The target was HypA from Thermoplasmata, a hydrogenase maturation factor, represented by a sequence that may cover only one domain of the protein.

Target sequence: MHEFSVMSQIIDGLIEESKKWNAVKVEEVFLDLGDFTMLGEEQLKFSYEILSKDTILQGSTLTINHVKGTIECDCGFKGEMSPSEDSPHRIVPILECPKCRGPARIVNGRECTIKNLRLVVPDV

Starting minibinder, 66 residues: HESPAERERRKKEKLLPILLIAVRIALRNFIKAVNNGKSSRKDVADARVMYMTILIEYIELAAQLQ

The two are predicted to dock like this:
Amino acid sequence: MHEFSVMSQIIDGLIEESKKWNAVKVEEVFLDLGDFTMLGEEQLKFSYEILSKDTILQGSTLTINHVKGTIECDCGFKGEMSPSEDSPHRIVPILECPKCRGPARIVNGRECTIKNLRLVVPDV
Amino acid sequence: HESPAERERRKKEKLLPILLIAVRIALRNFIKAVNNGKSSRKDVADARVMYMTILIEYIELAAQLQ
Repeated sequence: MHEFSVMSQIIDGLIEESKKWNAVKVEEVFLDLGDFTMLGEEQLKFSYEILSKDTILQGSTLTINHVKGTIECDCGFKGEMSPSEDSPHRIVPILECPKCRGPARIVNGRECTIKNLRLVVPDV
Repeated sequence: HESPAERERRKKEKLLPILLIAVRIALRNFIKAVNNGKSSRKDVADARVMYMTILIEYIELAAQLQ
């Protein structure tokens, strides 16, 4: 999953939603971003700046809310898990339970969704 | 009526030139960070990661359209 392509799809959805409300301006966009999406916040913001140009979104603020990655395992472990953030490039993590080293499944942290949208609409 | 595959290809074709602009901006920002005597090691590393990430996405998208 790639930040620029993901943001392009998000922007298409934002434009459609803005049209439903006859918005004249978009002021603020709130995005929930999960740890296990492997999407870079700064790459998403960079993509937003470029892709929002010459659209109703130009000049709007993108606010990203991080959703902590959580896992569970058949061994009974449930807990938070973060991908490494120190690597100069992201490596796809092998999700292993820290207790039993068996396979873990993701409970939270796959989100890449619009939470809220602040619009300006016409008075009449 | 456009098929789902045709719609997806058309979206990618429109995105590719914009993504190339993004690559050029990210490269310029990286070069600026390298040449700026006040840049921290983190600033340079972050700019490098941005450039490499955007470049890889461009290469992959271009390959999908060939």

The site joined the target's N-terminus (M1 and H2, then E3, F4, S5 and S8 in a helix) to a helical surface bearing E42, Q43, F46, S47, I50 and L51. From the binder's first helix, L15, I18, L19 and A22 gathered around target F4, while I25 and A26 met F46. From its second, M50, T53 and I54 lay against the surface around Q43 and F46, and E57 and E60 reached the N-terminus. All structures and binding outcomes here were predicted, with no experimental measurements behind them.

Each trial made one mutation in the binder and compared the result with the incumbent, the best design up to that point. The first, I25Y, ranked far lower. I25 had rested against target F46 and I50, but the tyrosine variant could not be placed on the target with confidence. A rigid ring tipped with a hydroxyl was probably a poor match for this close, nonpolar contact.

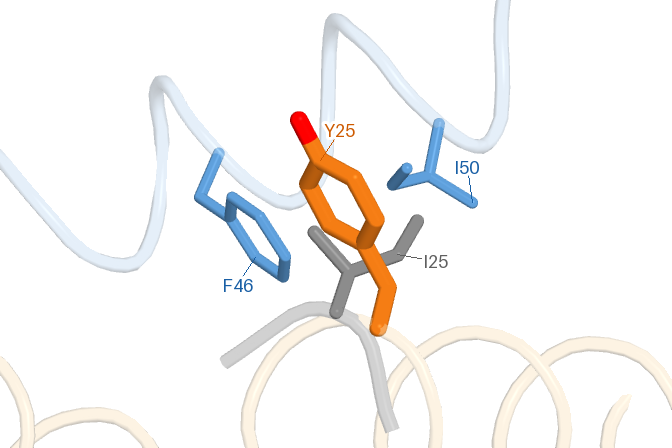
The I25Y mutation beside target F46 and I50, with the old side chain gray, the new one orange and target residues blue. Only one of the repeated predictions is pictured each time, with dashes for its possible hydrogen bonds; the discussion ignores those that don't recur across predictions.

In trial 2, L15F reduced predicted binding. The leucine had packed against target F4, S5 and S8, and its replacement left the binding mode uncertain. Both side chains are hydrophobic, so the likelier difficulty was fitting a broad, flat ring against the target's first helix.

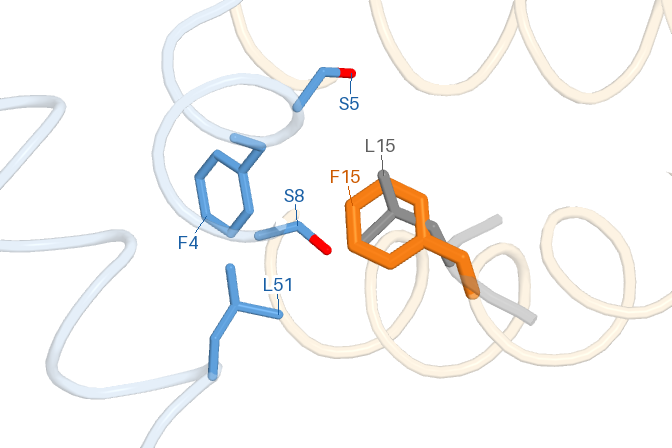
L15F with target F4, S5, S8 and L51.

Trial 3 made the same exchange a helical turn further along, L19F, and it ranked lower. L19 had touched target F4, whereas the variant gave no reliable complex. Aromatic rings can pair favorably, but only with suitable room and orientation, which this position may not have offered.

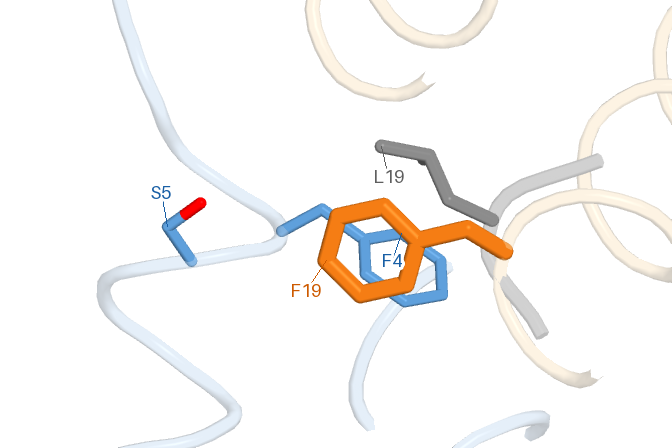
L19F near target F4 and S5.

With I18V, in trial 4, predicted binding was essentially unchanged. Valine is one carbon smaller than isoleucine, yet it kept the contact with target F4, suggesting that the missing carbon had contributed little. The starting design remained the incumbent.

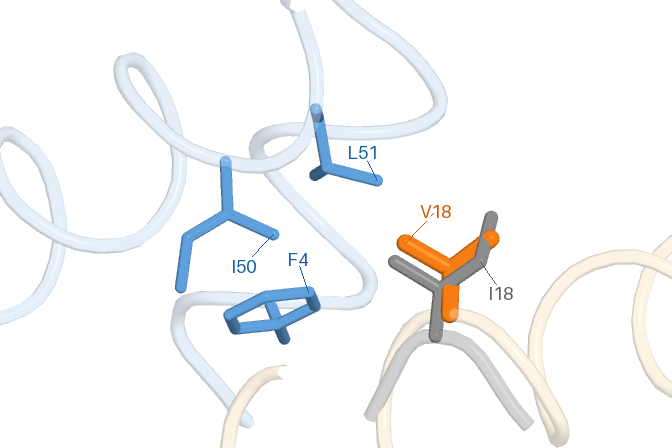
I18V alongside target F4, I50 and L51.

Trial 5 introduced Y58F in the second helix and ranked higher. Neither residue made a sustained contact with the target, so the interface contacts did not explain the gain. Removing the hydroxyl may have suited the binder's own packing. This variant became the incumbent.

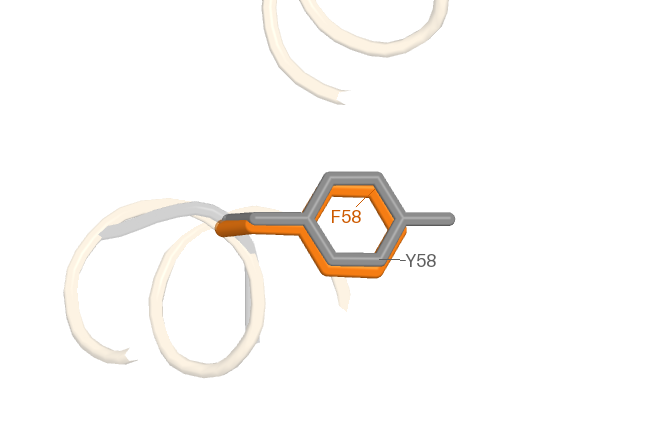
Y58F, with no target residue near enough to be shown.

The neighboring mutation E57T, in trial 6, greatly reduced predicted binding. E57 had packed against target H2 and F4 and formed hydrogen bonds to S5 and to the backbone of F4 and S5. With threonine, no dependable arrangement of the complex emerged. The first turn of a helix exposes backbone NH groups that a carboxylate can cap, and threonine probably lacked both the reach and the charge to do so. That role appeared to outweigh any repulsion between E57 and target E3 nearby.

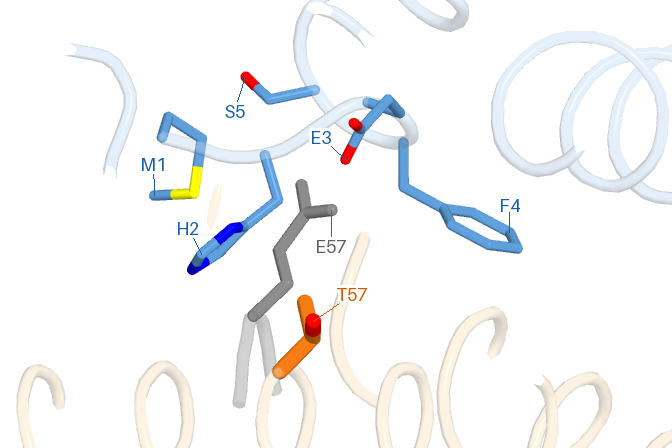
E57T at the target's N-terminus, showing M1, H2, E3, F4 and S5.

Trial 7, I54R, ranked far below the incumbent. I54 had lain against target F46, and the arginine variant could not be confidently positioned. The mutation presumably put a charged group into a sheltered, nonpolar part of the interface, where giving up its surrounding water would be costly.

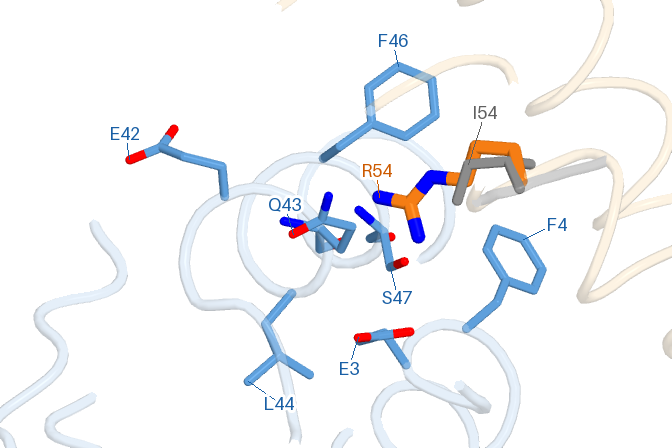
I54R laid onto the earlier design's pose, with target E3, F4, E42, Q43, L44, F46 and S47.

Predicted binding was reduced by E60N in trial 8. In the incumbent, E60 packed against target H2, while the shorter, neutral asparagine had no persistent partner on the target. The lost contact may have contributed, although one substitution could not separate the value of glutamate from a drawback peculiar to asparagine.

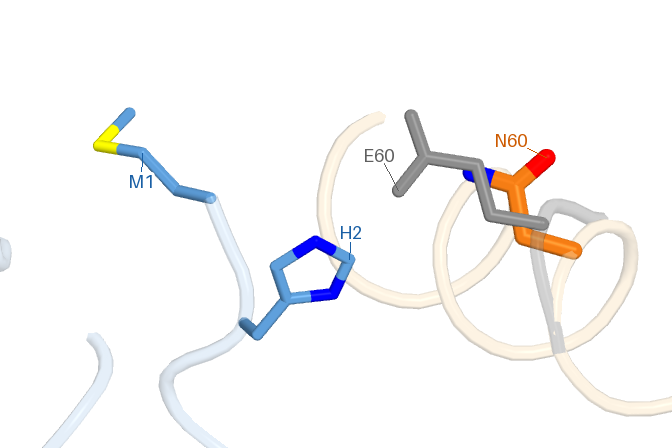
E60N near target M1 and H2.

Trial 9 returned to position 19 with L19K, which ranked far lower. The leucine's contact with target F4 gave way to an uncertain binding mode. Lysine has a hydrocarbon stem, but its charged tip was probably hard to accommodate at this spot beside the ring.

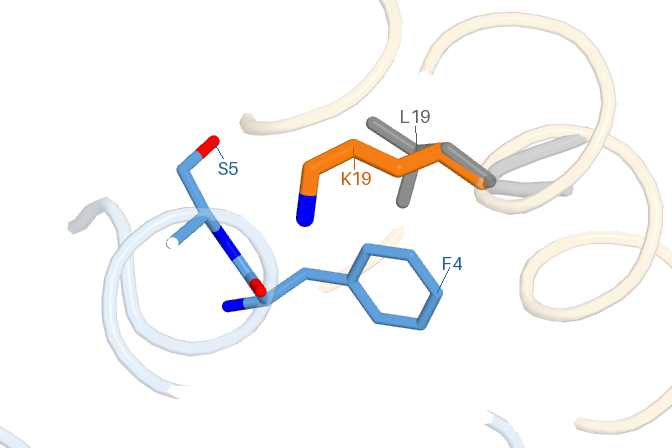
L19K laid onto the earlier design's pose, beside target F4 and S5.

In trial 10, M50N lowered the ranking. Methionine had stretched across target E42, Q43 and F46, and asparagine retained only F46. Other binder contacts shifted too: I54 moved from F46 to F4, and I18 lost touch with F4. A long, flexible, nonpolar side chain seemed to seat the second helix in a way that a short amide could not.

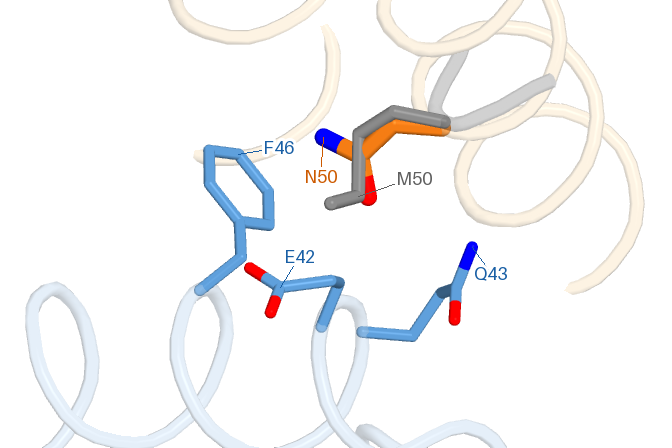
M50N facing target E42, Q43 and F46.

Trial 11 tested I18K, and predicted binding improved. Lysine preserved the isoleucine's packing on target F4 and extended it to L51, although binder L15 lost its contact with S8. Plausibly the stem lay along these hydrophobic residues while the charged tip stayed in water. Together with the neutral result for valine, this suggested an edge position where extra reach helped. The new incumbent carried I18K and Y58F.

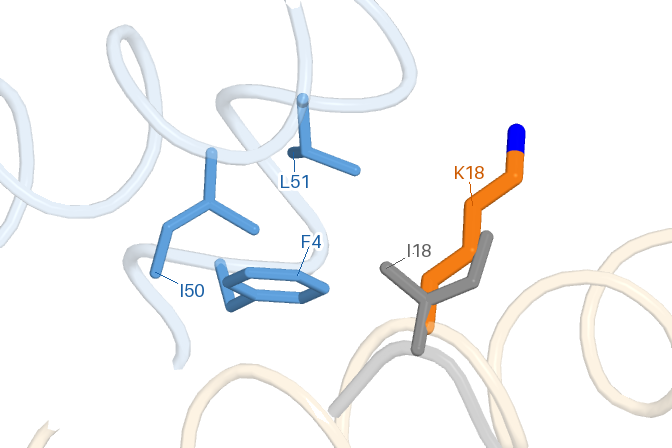
I18K with target F4, I50 and L51.

N29Q, in trial 12, left the ranking about where it was. Asparagine had only grazed target F46, and glutamine did the same. Lengthening the amide side chain created no substantial new contact, and the mutation was not kept.

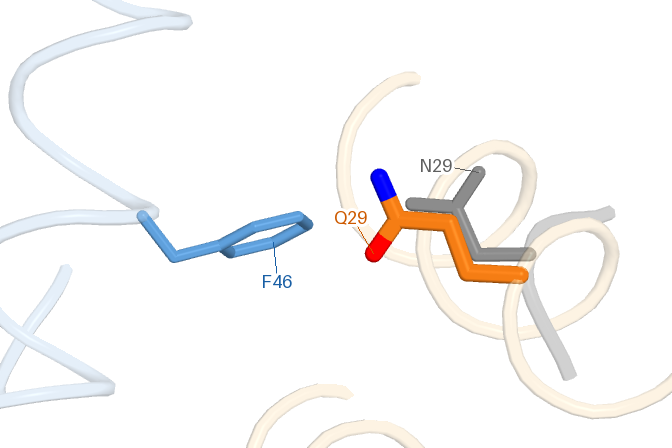
N29Q near target F46.

Trial 13 was L19A, which reduced predicted binding. Alanine still touched target F4, and binder L15 regained S8, but a methyl group offers much less surface than leucine. Since phenylalanine had also ranked lower, position 19 appeared to need a nonpolar side chain of intermediate size.

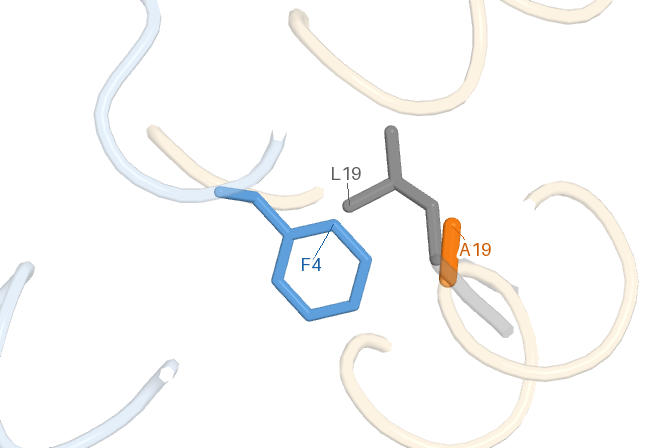
L19A next to target F4.

At the same position, L19R ranked far lower in trial 14. Where leucine had packed on target F4, arginine yielded no trustworthy placement of the binder. As with lysine, positive charge fared worse than either change in nonpolar size. The contrast with K18 suggested that adjacent residues, though touching the same ring, differed in their access to water.

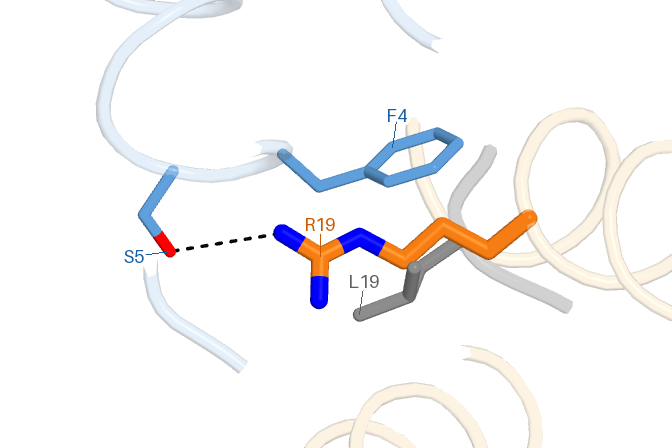
L19R beside target F4 and S5.

In trial 15, A26V ranked below the incumbent. Valine kept alanine's contact with target F46, and binder A22 gained one with that ring, but binder I25 lost I50. The extra bulk may have nudged the first helix out of position. Valine is also less favorable than alanine within a helix.

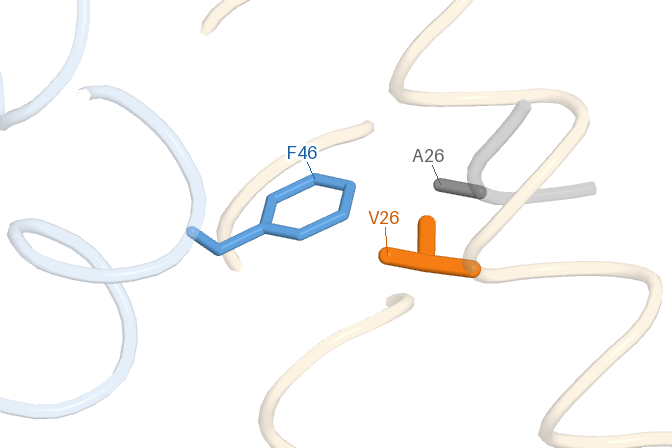
A26V against target F46.

Predicted binding improved with I54F in trial 16. Isoleucine had contacted target F46 alone, whereas phenylalanine reached F4, Q43 and F46. The ring evidently found room between the site's two helical segments and probably helped by bridging them. Arginine's poor showing here was therefore more likely a matter of charge than of bulk. I54F joined I18K and Y58F in the incumbent.

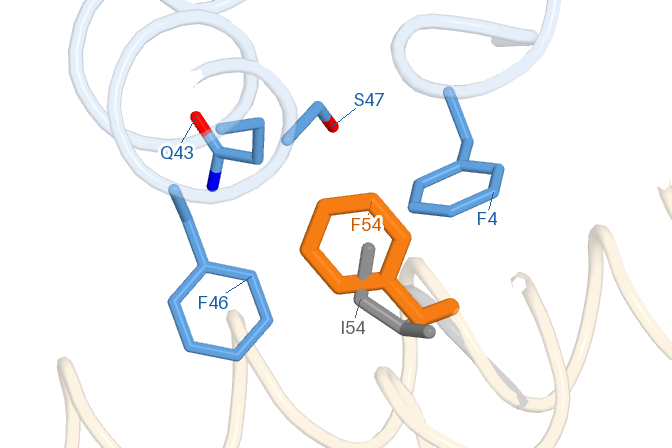
I54F among target F4, Q43, F46 and S47.

Trial 17 reversed a charge in the first helix, E13K, with no appreciable change in predicted binding. Neither glutamate nor lysine engaged the target consistently, which fitted a position outside the interface. The incumbent stood.

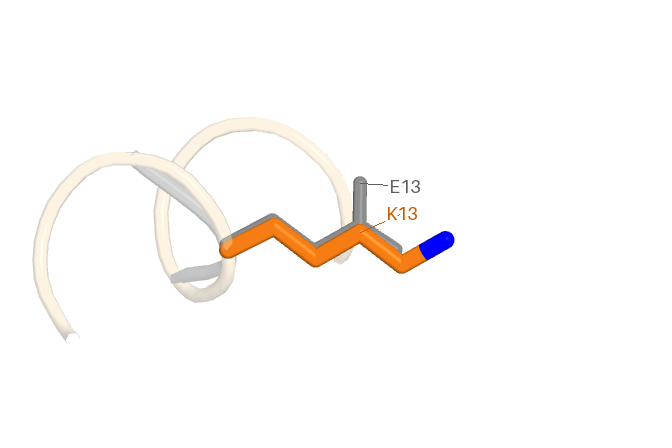
E13K, with no target residue within drawing range.

In trial 18, E60S ranked about level with the incumbent and was not adopted. E60 had formed a hydrogen bond to target H2, which serine only brushed. That bond thus seemed dispensable in this design, and the earlier decline with asparagine could not simply be blamed on a shorter, uncharged side chain. The incumbents differed between those trials, and the contacts left the discrepancy unexplained.

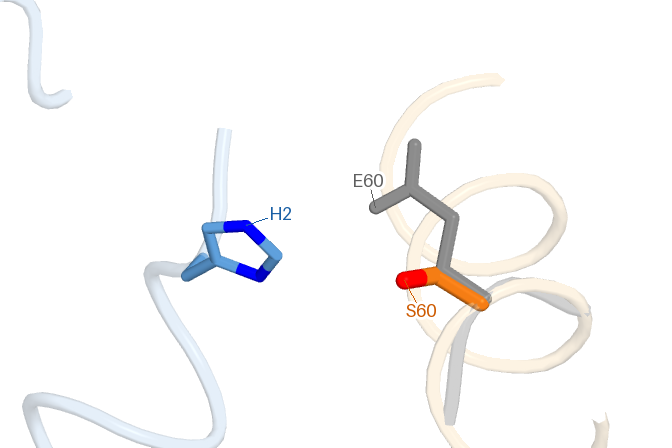
E60S near target H2.

The best design overall was the one from trial 16, carrying I18K, I54F and Y58F. It ranked far higher than the start, and its interface was predicted with confidence.

Final sequence: HESPAERERRKKEKLLPKLLIAVRIALRNFIKAVNNGKSSRKDVADARVMYMTFLIEFIELAAQLQ

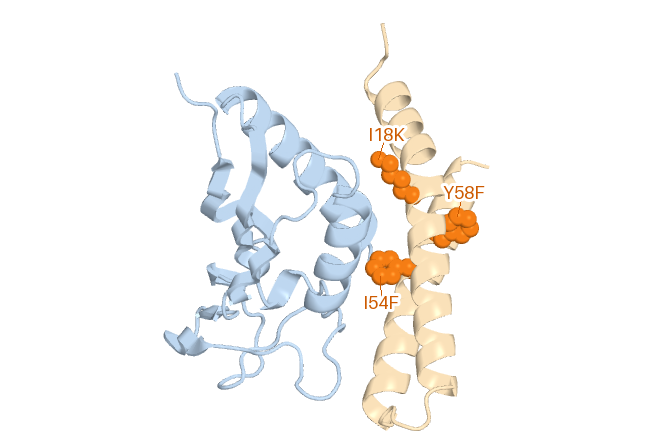
The whole final complex, with the target pale blue, the binder pale orange and the side chains that differ from the start as orange spheres.

Taken together, the predictions favored a binder that covered target F4 and F46 with closely fitted nonpolar side chains. Leucines at binder positions 15 and 19 suited F4, isoleucine at 25 suited F46 and I50, and a small alanine at 26 suited the close approach to F46. Methionine at 50 spanned E42, Q43 and F46, while phenylalanine at 54 linked the two target rings. Lysine at 18 extended the interface to L51. The main polar anchor appeared to be glutamate at 57, hydrogen bonded to the start of the target's first helix. Outside the interface, phenylalanine was preferred to tyrosine at 58.

The predictions disfavored positive charge at 19 or 54, the aromatic replacements tried at 15, 19 and 25, valine at 26, and shorter side chains at 19, 50 or 57. Position 60 tolerated serine, though asparagine ranked lower, and the mutations at 13 and 29 made little difference.